# Variants of an antibody Fv against a DUF5615 domain-containing protein

Target sequence: MLRLLLDECLSPTLVARAQARGVDATHVRFLGKAGYQDYNLIDIILAGEYCFVTNNARDFLKLFAEVEWHDGLVIILPQTRLAEQIVLFEAALDFVGGLDHTINRVVEVHSATDIRLSNLPPDELR

Starting Fv: VH: QVQLVQSGAEVKKPGASVKVSCKAFGYTSLRYKIHWVRQAPGQGLEWVGWIAMLFPITNYAQKFQGRVTMTRDTSISTAYMELSRLRSDDTAVYYCARQEMKKRRFDIWGQGTMVTVSS VL: DIQMTQSPSSVSASVGDRVTIACRASESVLKILNWYQQRPGKAPQLLIYAASKLKSGVPSRFSGSGSGTDFTLTINSLQPEDFATYYCQQNQFDPTTFGGGTKLEIK

Co-folded model of the target and the binder:
Amino acid sequence: MLRLLLDECLSPTLVARAQARGVDATHVRFLGKAGYQDYNLIDIILAGEYCFVTNNARDFLKLFAEVEWHDGLVIILPQTRLAEQIVLFEAALDFVGGLDHTINRVVEVHSATDIRLSNLPPDELR
Amino acid sequence: QVQLVQSGAEVKKPGASVKVSCKAFGYTSLRYKIHWVRQAPGQGLEWVGWIAMLFPITNYAQKFQGRVTMTRDTSISTAYMELSRLRSDDTAVYYCARQEMKKRRFDIWGQGTMVTVSS
Amino acid sequence: DIQMTQSPSSVSASVGDRVTIACRASESVLKILNWYQQRPGKAPQLLIYAASKLKSGVPSRFSGSGSGTDFTLTINSLQPEDFATYYCQQNQFDPTTFGGGTKLEIK
Repeated sequence: MLRLLLDECLSPTLVARAQARGVDATHVRFLGKAGYQDYNLIDIILAGEYCFVTNNARDFLKLFAEVEWHDGLVIILPQTRLAEQIVLFEAALDFVGGLDHTINRVVEVHSATDIRLSNLPPDELR
Repeated sequence: QVQLVQSGAEVKKPGASVKVSCKAFGYTSLRYKIHWVRQAPGQGLEWVGWIAMLFPITNYAQKFQGRVTMTRDTSISTAYMELSRLRSDDTAVYYCARQEMKKRRFDIWGQGTMVTVSS
Repeated sequence: DIQMTQSPSSVSASVGDRVTIACRASESVLKILNWYQQRPGKAPQLLIYAASKLKSGVPSRFSGSGSGTDFTLTINSLQPEDFATYYCQQNQFDPTTFGGGTKLEIK
């Protein structure tokens, strides 16, 4: 089952949008309320087996490149106001919902109609 | 080197509970999960569930939902598995095994704990 | 849940023989397929991970191959210490699942 974790840069209100589609989702701001604020976010992502959603391509591509097997990384590249963020996120959900798996995949959302799929690390998926 | 050492053998009556411990020794971080796998006499390996050591996330096999509880004490690098409402078909060796969080394999196993359930 | 089917369930072979053990997944597990060796009375030990990669210290007579649904463990030039039960494991999908095991008996 797909489990999403949304990064700080994304609105927590997107969680409700994912849940309305039957996707298990949470947001990093809610992890602090659960007492996880002292842990590195990558550790939480991996232990929870989350597909991670962020605007921050640079940092997370580096972190995920060091992981042998991960549950997917979704990058929403445009940094927008909430209304457009919702459109991009829902397009990402539709795209990811069409995949047979997210293992070692990166989904780059350039626009609602331009979503690109790649592997990270390269050559781990054939 | 890193090793997992489990608590000793247990003999229980049907309806009782058992709590098995798994302590990690050696130079290691908490960036791992402890899996519990059991093996009935003459049988194969059956996954029971896992607990993450760094924070209290658990995942149990559906067969054991409602009867198993996994906990950990990070101050002594120890994971626990408690199985309740025991029955004779719970008789097995219970192993703990480590999975590093960046890996998808069980690289270190405990020695096993025999749990015998008999009337 | 992903079903892992091993065959054969047991095999007898002589020292020096080549033995092949098959493992089939009910769905693609890509290459997230591990092999464990369990000697009588002992805990399992990791032999091969990621379908084909030998754990450090494992003799080169062991090899693994496959991807997707069909996997093979091969032991070349069988030795007396290879008497054990061998298990495959998929760890791509939650829950992780094991094959039923293959008992290797030395003639």

The target is a DUF5615 domain-containing protein from Alphaproteobacteria. The site combines a helical face (D43, I44, L46 and A47), flanked by Y36, Y39 and E49, with loops bearing E68, W69, D71, H101 and I103. It thus offers hydrophobic patches among acidic side chains.

Binder residues are marked HC (heavy chain) or LC (light chain), and unmarked residues belong to the target. Numbering is sequential along each chain. Every structure and binding outcome here comes from computation rather than experiment. Each round mutates the template, the best design up to that point.

## The charged contacts and the light-chain rim

Round 1 combines HC R31P, HC K102E and HC R104F. In the template, HC R31 forms a salt bridge with D43, HC K102 shares a backbone hydrogen bond with E68, and HC R104 lies against W69 while pairing with D71. When these mutations enter the binder, predicted affinity falls sharply. The variant cannot be placed reliably, so its contacts are unknown. Removing three positive charges and adding a negative one probably suits this acidic site poorly, though no single mutation can be blamed.

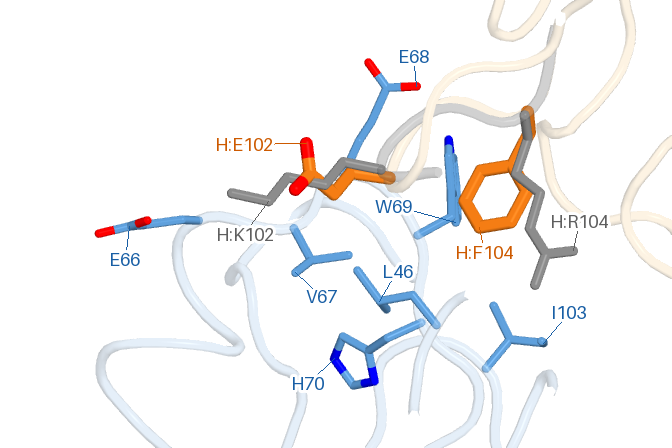
HC K102E and HC R104F, overlaid on the template pose near E68 and W69, with old side chains gray, new ones orange and target residues blue. These views use one predicted model apiece and draw its polar contacts as dashes; the text follows the consensus of the predictions, so the two can differ.

Round 2 makes LC L30D, replacing a CDR-L1 leucine that rests against H101. Once it is made, the binder is expected to grip the target more loosely than the template does. Again no dependable pose emerges, but aspartate plausibly gives up nonpolar contact and brings an unwelcome charge. The starting design remains the template.

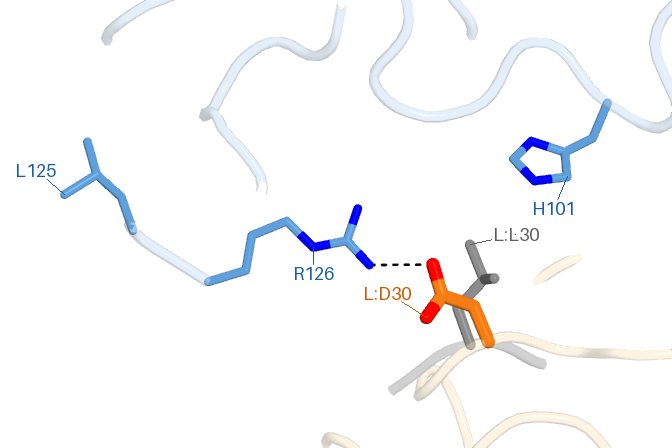
LC L30D, with target residues H101, L125 and R126.

## The helical face and the light-chain periphery

Round 3 makes HC M101L in CDR-H3, where methionine lies across D43, L46 and A47. The predicted effect is to strengthen binding greatly, and the variant becomes the template. Leucine touches the same three residues, and HC K103 gains contact with E68. The branched, less flexible side chain may fit the helix at a smaller cost in conformational freedom.

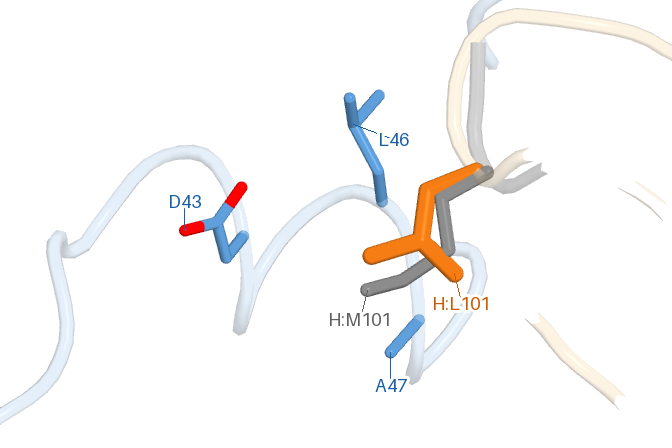
HC M101L, with target residues D43, L46 and A47.

Round 4 makes LC K55Q at a CDR-L2 lysine with no persistent target contact. Modelled binding afterward is essentially unchanged, and the template stays. Glutamine does not engage the target either, which probably explains the indifference.

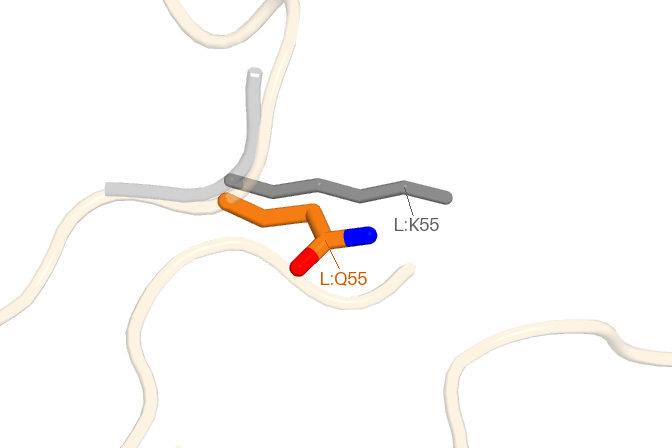
LC K55Q, with no target residue near enough to be drawn.

Round 5 makes LC F93R, replacing a CDR-L3 phenylalanine that has no stable hold on the target. With this mutation in the binder, predicted affinity rises, and it is carried forward. The arginine only grazes M1, while LC Q92 loses contact with I103 and LC D94 comes near the similarly charged E49. These contacts do not explain the gain, although added positive charge may help near an acidic surface.

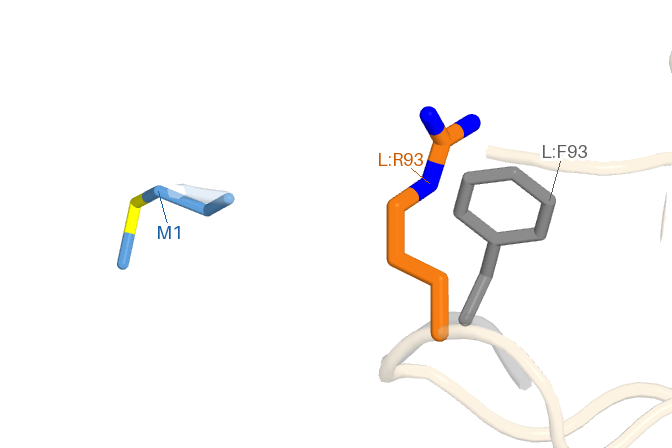
LC F93R, with target residue M1.

## CDR-H2 along the helix

Round 6 combines HC M53F, HC L54Y and HC L101Q. HC M53 has no regular partner, HC L54 touches Y39 and D43 and hydrogen-bonds to Y39 through its backbone, and HC L101 covers D43, L46 and A47. Once these are made, the modelled grip is far looser than the template's, and none is kept.

HC F53 stays out of contact, HC Y54 retains only D43, and HC Q101 retains only L46, which HC K102 now also touches. A polar amide on a hydrophobic patch and the lost Y39 contacts are both plausible causes, and this round cannot separate them.

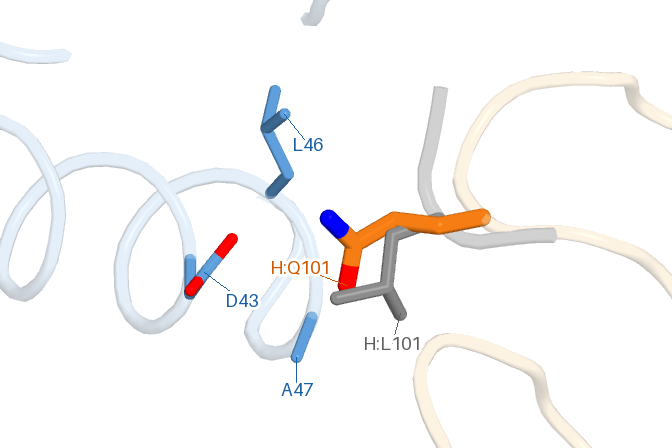
HC L101Q, with target residues D43, L46 and A47.

Round 7 combines HC F55V, HC I57F and LC K55Q. In the template, HC F55 sits against D43, I44 and A47, HC I57 just brushes G48, and LC K55 has no lasting contact. Together they are predicted to strengthen binding, and all three pass into the template.

HC V55 meets Y36, Y39, D43 and I44, while HC F57 spreads over Y36, I44, A47 and G48. Between them, HC P56 gains both tyrosines, although HC L101 loses D43. Moving the aromatic ring two positions along appears to let the loop cover more hydrophobic surface. LC K55Q was neutral alone, so the HC pair is the likelier source, with their individual shares unknown.

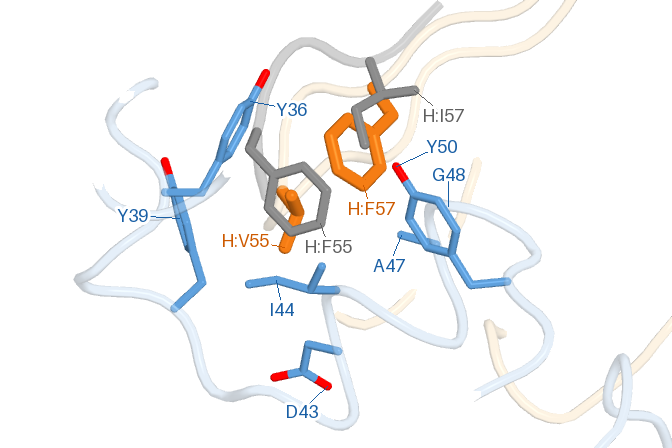
HC F55V and HC I57F, with target residues including Y36, Y39, I44, A47 and G48.

Round 8 makes HC F57Y, adding a hydroxyl to the ring that contacts Y36, I44, A47 and G48. Computed binding afterward is about the same, so phenylalanine stays. Tyrosine keeps all of those partners but Y36. HC V55 and HC P56 shed some contacts, while HC W50 gains E49 and HC L101 regains D43. These shifts may offset each other, leaving either ring acceptable.

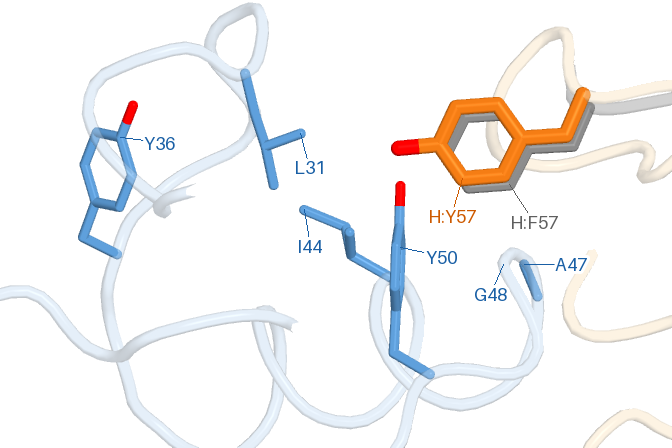
HC F57Y, with target residues including Y36, I44, A47 and G48.

## Around target E49

Round 9 makes HC W50K at a CDR-H2 tryptophan that only skims A47 and E49. When lysine goes in, predicted affinity holds, and the template is retained. HC K50 forms a salt bridge with E49, and HC L30 and HC R31 reach Y39. However, HC K33 loses its hydrogen bond to the A47 backbone, and HC V55 loses Y39 and D43. Since E49 already pairs with HC K33 in the template, a second lysine may add little.

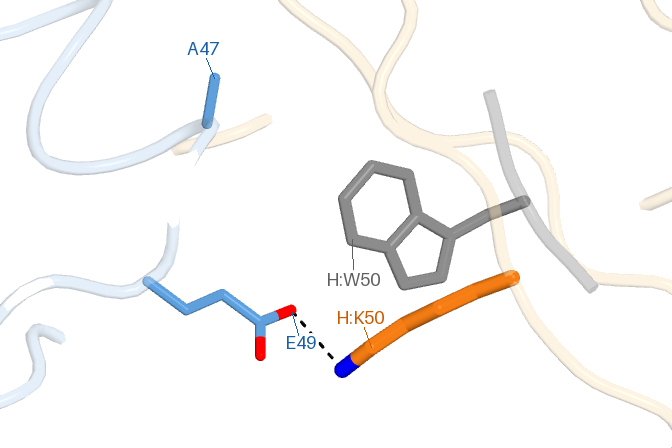
HC W50K, with target residues A47 and E49.

Round 10 makes LC D94S, removing the CDR-L3 carboxylate that sits near E49. The resulting binder is expected to grip about as tightly as the template, which stays in place. Serine makes only glancing contact with E49. The repulsion it removes was perhaps weak, screened by water or nearby basic residues.

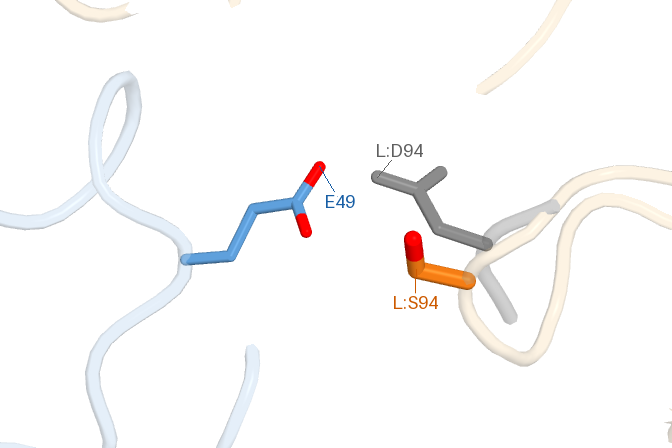
LC D94S, with target residue E49.

## The target loops and their neighbours

Round 11 combines HC V55P, HC R105H and LC L30G. HC V55 contacts Y36, Y39, D43 and I44, HC R105 forms a salt bridge with E68, and LC L30 lies against H101 and I103. Their predicted effect is to weaken binding, and they are dropped.

HC P55 keeps the valine's partners amid small shifts nearby, but neither HC H105 nor LC G30 holds on to the target. The lost salt bridge and rim packing are the likely costs. The latter agrees with round 2, though no mutation is isolated here.

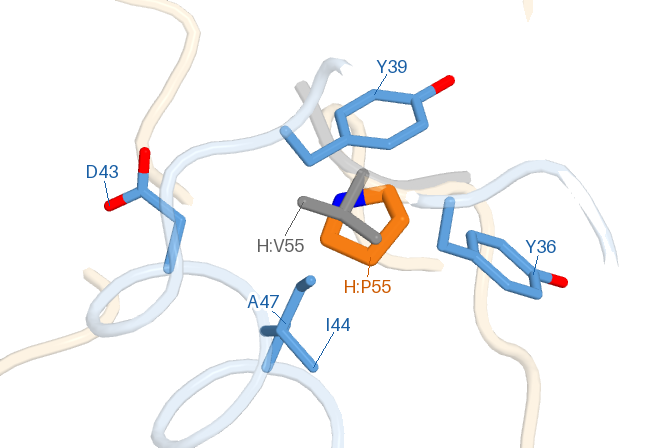
HC V55P, with target residues Y36, Y39, D43, I44 and A47.

Round 12 makes HC K102G. This CDR-H3 lysine touches V67 and forms backbone-to-backbone hydrogen bonds with E68 and W69. Binding after the mutation is predicted to be much as before, and lysine is retained. Glycine preserves only the W69 bond, while elsewhere HC L101 gains D43, HC V55 loses it, and HC P56 loses Y39. The tolerance suggests that this position works mainly through its backbone.

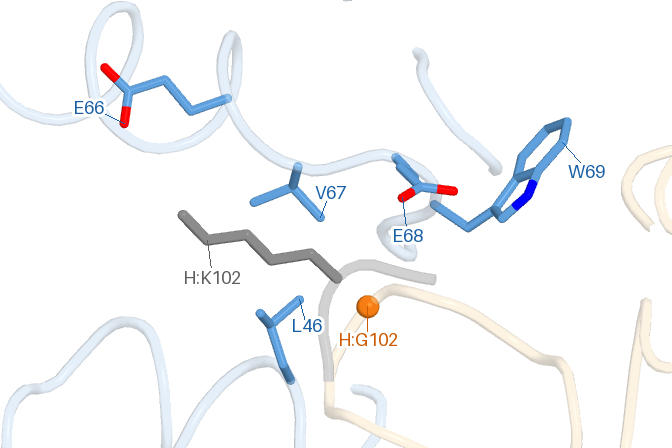
HC K102G, with target residues including V67, E68 and W69.

Round 13 makes HC R104K, replacing the arginine that rests on W69 and pairs with D71. With lysine in the binder, computed affinity stays level, and the template is unchanged. HC K104 still lies against W69 but pairs with E49 instead. A long cationic side chain can apparently use either acid.

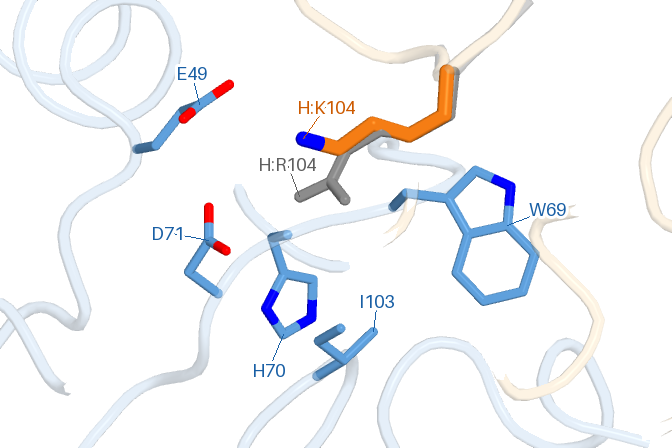
HC R104K, with target residues including E49, W69 and D71.

## The edges of the helix

Round 14 makes HC W50S, removing the large ring that lightly touches A47 and E49. The binder is then predicted to hold the target about as firmly as the template does, and the mutation is not adopted. Serine makes no consistent contact, HC F57 gains the target's Y50, and HC P56 loses Y36. With tryptophan, lysine and serine all comparable, this position seems to contribute little.

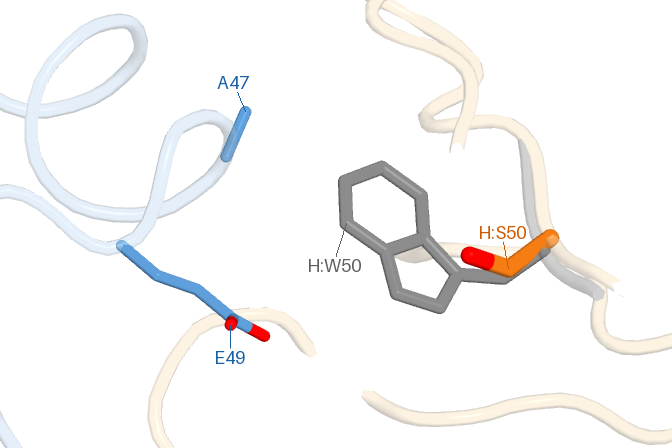
HC W50S, with target residues A47 and E49.

Round 15 makes HC R31T in CDR-H1, where arginine leans on D43 and forms a salt bridge with it. The modelled effect is to leave binding about as it is, and the template stands. Threonine scarcely reaches D43. HC L54 recovers its packing and hydrogen bond with Y39 and HC W50 gains E49, while HC V55 and HC P56 lose some contacts. The salt bridge appears dispensable, perhaps because these rearrangements compensate.

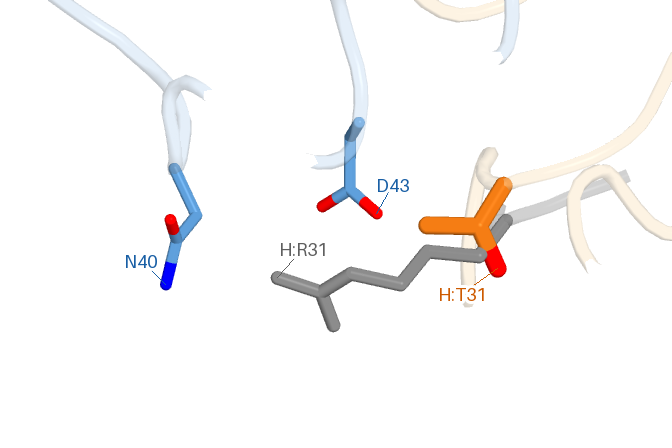
HC R31T, with target residues N40 and D43.

## The interface as a whole

The top-ranked design is the round 7 variant, which carries HC F55V, HC I57F, HC M101L, LC K55Q and LC F93R. It is predicted to bind far better than the starting Fv, and its interface is modelled with confidence.

Final Fv: VH: QVQLVQSGAEVKKPGASVKVSCKAFGYTSLRYKIHWVRQAPGQGLEWVGWIAMLVPFTNYAQKFQGRVTMTRDTSISTAYMELSRLRSDDTAVYYCARQELKKRRFDIWGQGTMVTVSS VL: DIQMTQSPSSVSASVGDRVTIACRASESVLKILNWYQQRPGKAPQLLIYAASKLQSGVPSRFSGSGSGTDFTLTINSLQPEDFATYYCQQNQRDPTTFGGGTKLEIK

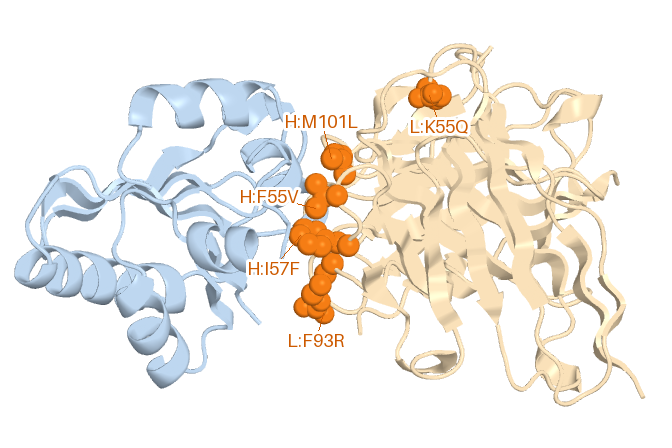
The final complex, with the target pale blue, the binder pale orange and side chains that differ from the start shown as orange spheres.

The predictions favor hydrophobic coverage of the target's helix and its flanking tyrosines. The clearest single preference is for leucine over methionine at HC 101, against L46 and A47. In CDR-H2, they favor a compact nonpolar residue at HC 55 together with phenylalanine or tyrosine at HC 57.

Around this core, the favored design meets acids with bases: HC K33 with E49, HC R105 with E68, and arginine or lysine at HC 104, which also covers W69. On the light chain, leucine suits LC 30 beside H101 and I103, and arginine is preferred to phenylalanine at LC 93. HC 31, HC 50, HC 102, LC 55 and LC 94 tolerate the single substitutions tried.

The predictions argue against aspartate at LC 30. Less certainly, because the evidence comes from combined mutations, they also disfavor a polar residue at HC 101, stripping the LC 30 side chain along with the E68 salt bridge, and removing several interface cations at once.